Researcher: What surface does the binder cover on this target, a DUF35 domain-containing protein from Actinomycetes?

Target: MTSTSAEPDLYSIDDVGVPTLFGARDTAGNISFPYQTYGSVFNGDHGAFLTRTPLCGVGTVTAATTVFHRSNDGTPTPVRVASIALEEGPLIRAVLADGSAARPGDTVTATTVEIRRDGNTVRELRFALADSKEDA

Starting binder: SKSKSIISFRQFIQLLTQFLNMFLSKKEIIEMAEEILENAGDADALEKILDKYMMFYDDEDYKELIKQFKKNWKKDIESIKEMLQEMIKFYRQ

Modeller: The helical, 93-residue minibinder covers a long target loop around Tyr38 and Val41, plus strands bearing Val81, Arg93 and Val95. All structures and outcomes here are computed, not measured.

Researcher: Are p.Leu15Ile and p.Phe90Tyr together favourable or unfavourable for binding?

Modeller: Neither; they look neutral in the prediction, so the start remains the running best. Binder residue 15 moves from target Ile92 to Leu91 and Arg93. Binder residue 90 keeps target Tyr38 but loses Gln36, and binder Lys26 loses its salt bridge to target Asp9.

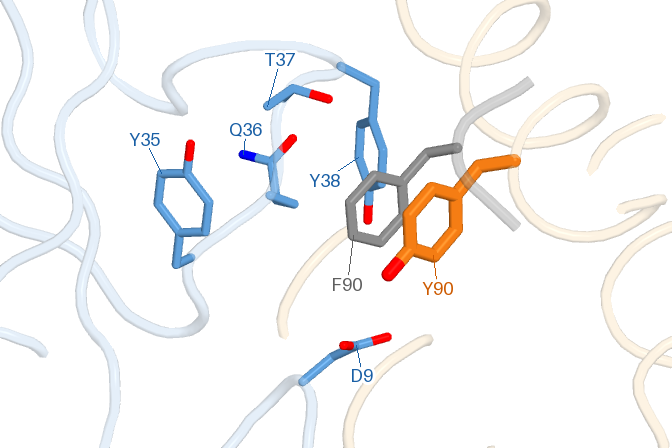
The p.Phe90Tyr change near target Gln36 and Tyr38, with the old side chain gray, the new one orange and target residues blue. Each close-up shows one of several predicted models, with close polar atoms joined by dashes; only those that persist from model to model count as bonds in the text.

Researcher: Is binding better after p.Met22Ile, or not?

Modeller: Far better, as predicted, and it becomes the running best. This binder loop residue keeps target Val95 and trades Ala94 for Glu124. Binder Gln18 gains a hydrogen bond to the target's Phe33 backbone, and binder Asn21 one to target Glu7. The stiffer, branched isoleucine may settle the loop.

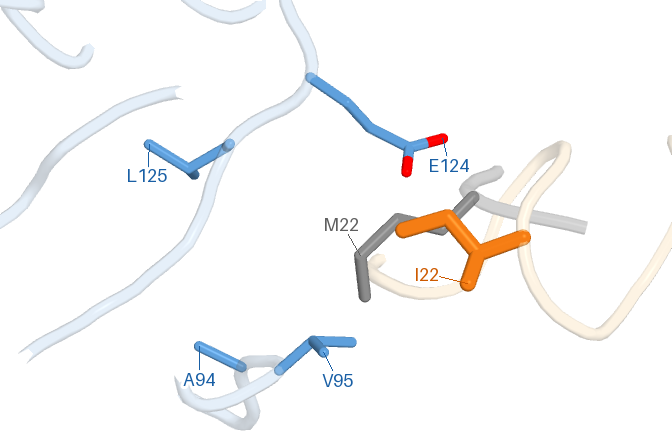
The p.Met22Ile change beside target Ala94, Val95 and Glu124.

Researcher: So if I introduce p.Gln18Leu and p.Met55Ile, does binding go down?

Modeller: Yes, predicted binding drops. Gln18, in binder helix 1, hydrogen-bonds to the backbone of target Phe33 and Arg93. Leucine touches both but cannot make those bonds, a plausible cost. Binder Ile55 sits more closely against target Val67, though the two effects aren't separable.

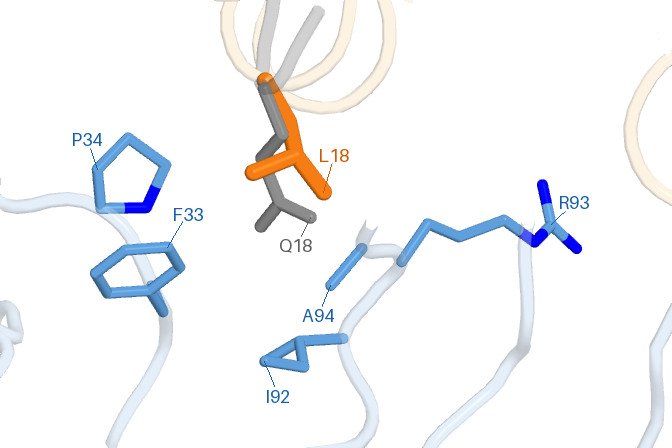
The p.Gln18Leu change between target Phe33 and Arg93.

Researcher: Does p.Tyr91Arg make the binder bind the target better?

Modeller: No, it is predicted to bind far worse. Tyr91, in binder helix 4, rests against target Tyr38; with arginine, no reliable binding arrangement emerges. A flexible, charged side chain may be a poor substitute for the ring.

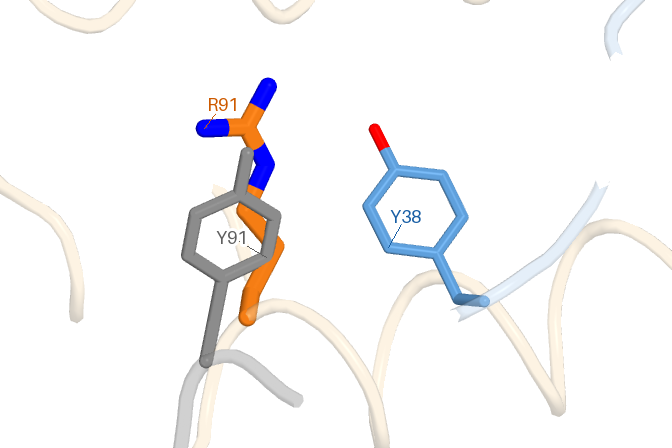
The p.Tyr91Arg variant laid onto the earlier pose beside target Tyr38.

Researcher: Are p.Gln11Ser, p.Thr17Val and p.Ile22His favourable or unfavourable?

Modeller: Strongly unfavourable in the model. Binder Ser11 still touches target Val41, but binder Val17 lacks the hydroxyl that bonded to target Tyr38. Binder His22 only grazes target Val95 and Glu124, where isoleucine fitted closely. Either loss could matter.

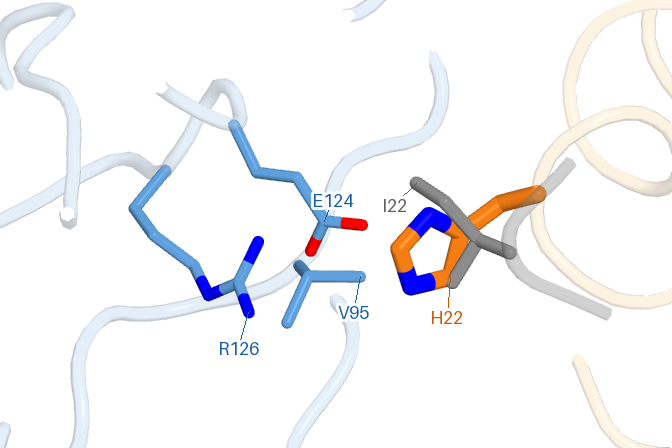
The p.Ile22His change near target Val95, Glu124 and Arg126.

Researcher: Is binding better after p.Phe90Asp?

Modeller: No, it is expected to be far worse. The binder's ring lies against target Gln36 and Tyr38, and with aspartate the model cannot place the binder convincingly. As tyrosine seemed tolerated, this spot probably wants a broad, uncharged surface.

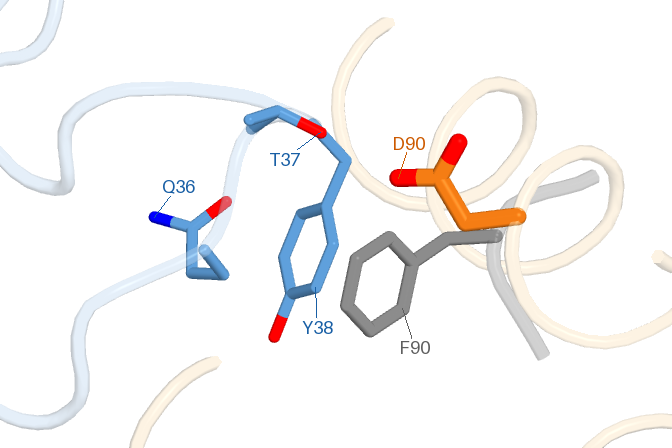
The p.Phe90Asp variant laid onto the earlier pose beside target Gln36 and Tyr38.

Researcher: If I introduce p.Ile7Leu, does binding go down?

Modeller: No, predicted binding goes up, and this is the new running best. Ile7, in binder helix 1, has no consistent partner, while leucine brushes target Val41 and Phe42. Binder Lys26 also gains a salt bridge to target Glu7. The direct contact is light, so leucine's greater preference for helices may contribute.

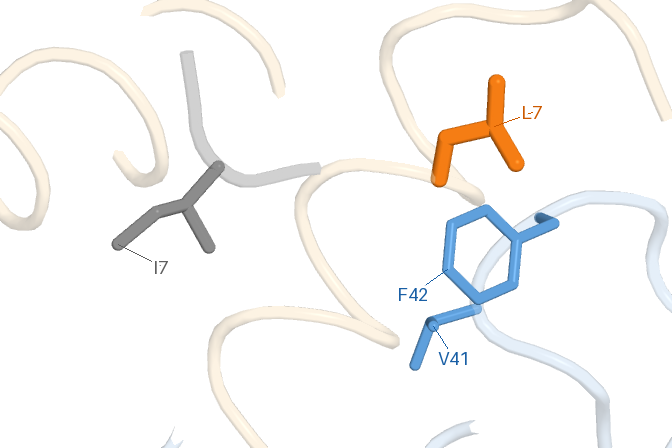
The p.Ile7Leu change near target Val41 and Phe42, with the old binder laid onto the new pose.

Researcher: Do p.Ser1Gly, p.Phe23Met and p.Lys26Gln make it bind better?

Modeller: No, modelled binding is worse. Binder Phe23 nestles among target Val67, His69, Val79 and Val81; methionine keeps only His69, with a new backbone hydrogen bond, and Val79. Binder Gln26 gives up the salt bridges to target Glu7 and Asp9, and binder Gly1 a faint touch on target Asn43. No single change can be blamed.

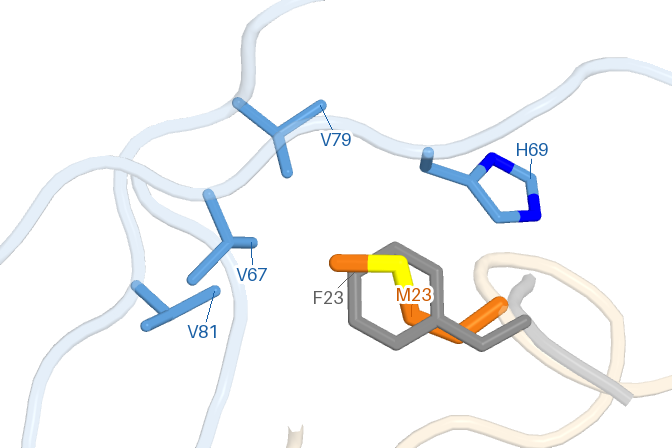
The p.Phe23Met change among target Val67, His69, Val79 and Val81.

Researcher: Are p.Leu7Phe, p.Thr17Trp and p.Met83Leu favourable or unfavourable?

Modeller: Very unfavourable by prediction, with no dependable complex. Beforehand, binder Leu7 skims target Val41 and Phe42, binder Thr17 meets target Pro34, and binder Met83 meets target Tyr38. The larger rings might crowd the target loop, but no new contacts are available to confirm that.

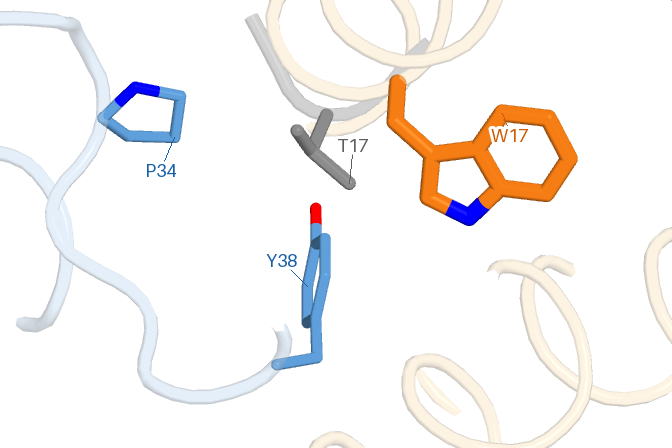
The p.Thr17Trp change near target Pro34 and Tyr38.

Researcher: Is binding better after p.Arg10Leu, p.Lys26Asn and p.Asp61Phe?

Modeller: Not better; the prediction is about unchanged, and the running best stands. The binder's new Leu10 keeps target Gly39 and Val41 and adds Tyr38. Binder Asn26 loses the salt bridges, and binder residue 61 stays clear of the target. Either added packing offsets the loss, or those bridges matter little.

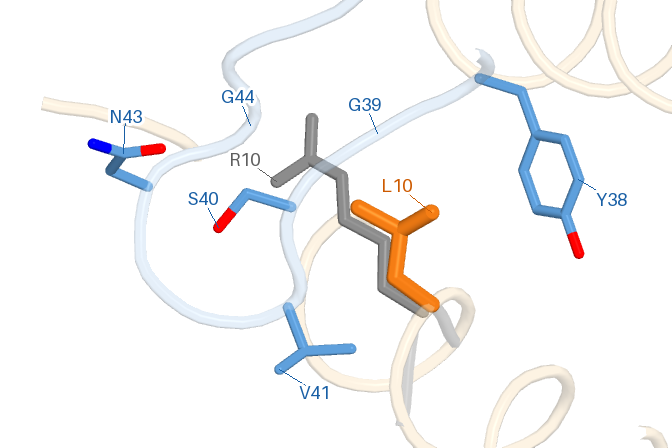
The p.Arg10Leu change beside target Tyr38, Gly39 and Val41.

Researcher: So with p.Phe23Tyr, does binding go down?

Modeller: Yes, it drops in the model. Binder residue 23 retains target Val67 but loses His69, Val79 and Val81, and binder Lys26 loses its bridge to target Glu7. The added hydroxyl seems ill suited to this largely nonpolar patch.

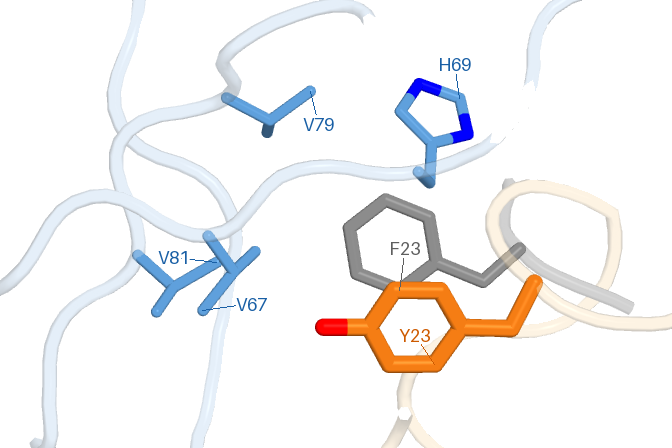
The p.Phe23Tyr change among target Val67, His69, Val79 and Val81.

Researcher: Do p.Gln18Leu, p.Lys26Asn and p.Met87Phe improve binding?

Modeller: No, predicted binding is far worse, and the binder finds no trustworthy position. The changes remove binder Gln18's bonds to the target backbone and binder Lys26's salt bridges, and put a ring where binder Met87 meets target Tyr38. Asn26 appeared in a neutral round, so the other changes are likelier suspects.

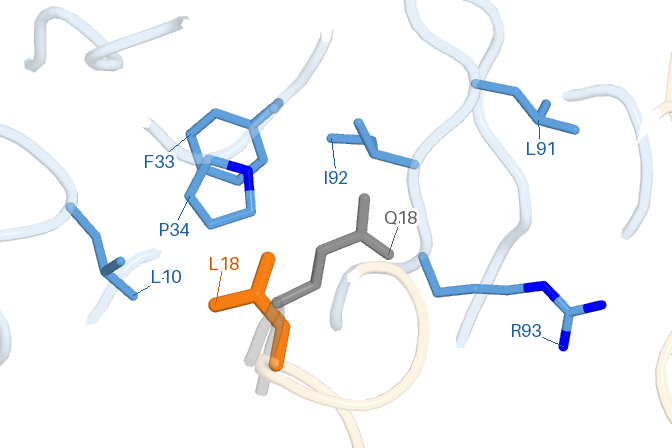
The p.Gln18Leu change near target Phe33, Ile92 and Arg93.

Researcher: Are p.Lys2Ile and p.Gln11Arg favourable or unfavourable?

Modeller: Favourable in the prediction, and both enter the running best. Binder Lys2 has no steady partner, whereas isoleucine lies against target Asn43 and Gly44. Binder Arg11 presses on target Val41, which glutamine only grazed, and binder Leu7 settles onto target Val41, Phe42 and Asn43. Together they appear to seat the binder's N-terminal end on this loop.

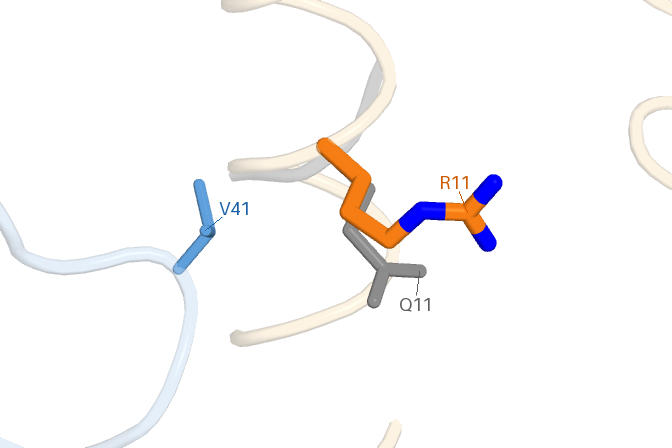
The p.Gln11Arg change beside target Val41.

Researcher: Is binding better after p.Thr17Val, p.Asn21Tyr and p.Phe23Leu?

Modeller: No, the model makes it far worse, and the binder shifts. Binder Val17 leaves target Pro34. Binder Tyr21 loses asparagine's hydrogen bonds to target Ala6, Glu7 and Arg117, reaching Leu10, Pro34 and Arg93 instead. Binder Leu23 moves off phenylalanine's patch toward target Val67, Ser71 and Asn72, and binder Ile2 loses its hold. The new contacts apparently don't compensate.

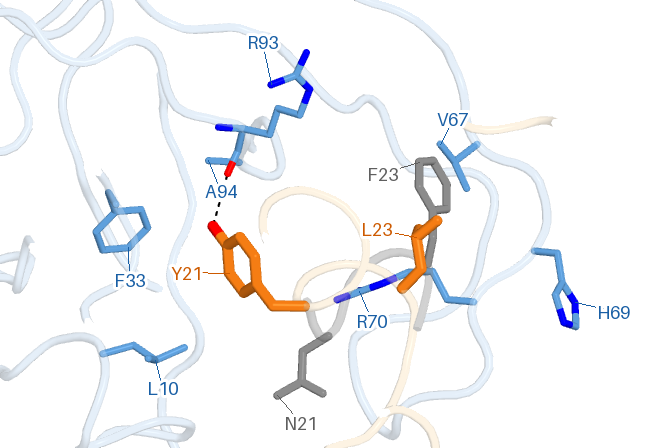
The p.Asn21Tyr and p.Phe23Leu changes near target Leu10, Val67, His69 and Arg93, with the old binder laid onto the new pose.

Researcher: If I introduce p.Phe23Leu alone, does binding go down?

Modeller: Yes, it is predicted to drop, though less than in that combination. Binder Leu23 keeps target His69 but loses Val79, Val81 and Val95. As with methionine and tyrosine, it seems unable to cover the patch as phenylalanine does.

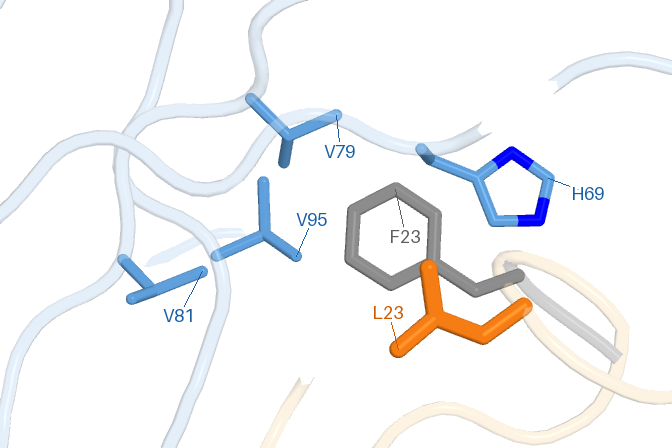
The p.Phe23Leu change among target His69, Val79, Val81 and Val95.

Researcher: Do p.Leu15Thr, p.Met83Tyr and p.Tyr91Phe make it bind better?

Modeller: Yes, predicted binding goes up, giving a new running best. Binder Thr15 keeps the contact with target Arg93. Binder Tyr83 covers target Gly39 as well as Tyr38, while binder Phe91 loses the hydrogen bond to Tyr38 and scarcely touches it. The wider cover from Tyr83 may help, but no variant isolates it.

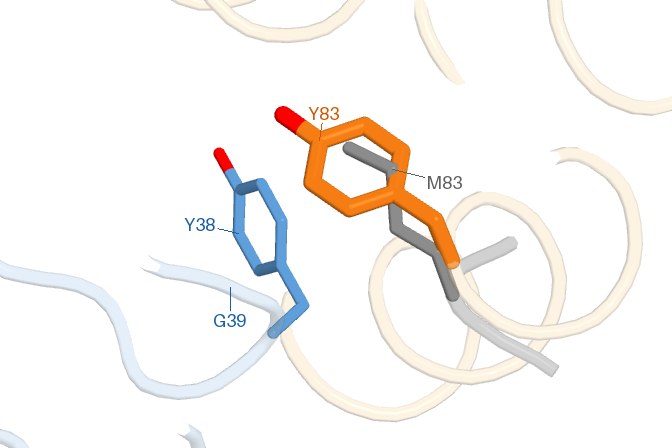
The p.Met83Tyr change beside target Tyr38 and Gly39.

Researcher: Which design is best overall?

Modeller: That one, predicted to bind far better than the start, with a confidently modelled interface. It carries p.Lys2Ile, p.Ile7Leu, p.Gln11Arg, p.Leu15Thr, p.Met22Ile, p.Met83Tyr and p.Tyr91Phe.

Final binder: SISKSILSFRRFIQTLTQFLNIFLSKKEIIEMAEEILENAGDADALEKILDKYMMFYDDEDYKELIKQFKKNWKKDIESIKEYLQEMIKFFRQ

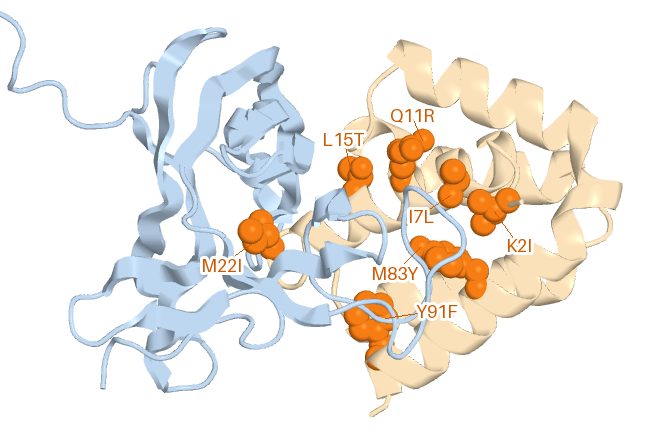
The final complex, with the target pale blue, the binder pale orange and side chains that differ from the start as orange spheres.

Researcher: What does this target want from a binder?

Modeller: The predictions favour nonpolar cover for the target's strands: binder Ile22 on Val95, with binder Phe19 and Phe23 over the Val81 patch. Around target Tyr38, they favour binder Tyr83, Met87 and Phe90, plus a ring at binder position 91. Along target Val41 to Gly44, they favour binder Ile2, Leu7 and Arg11. Binder Gln18 and Asn21 supply hydrogen bonds that look worth keeping, as does the small Thr17, although these were only changed in combinations.

The predictions argue against aspartate at binder position 90, arginine at 91, and replacing binder Phe23, even with similar side chains.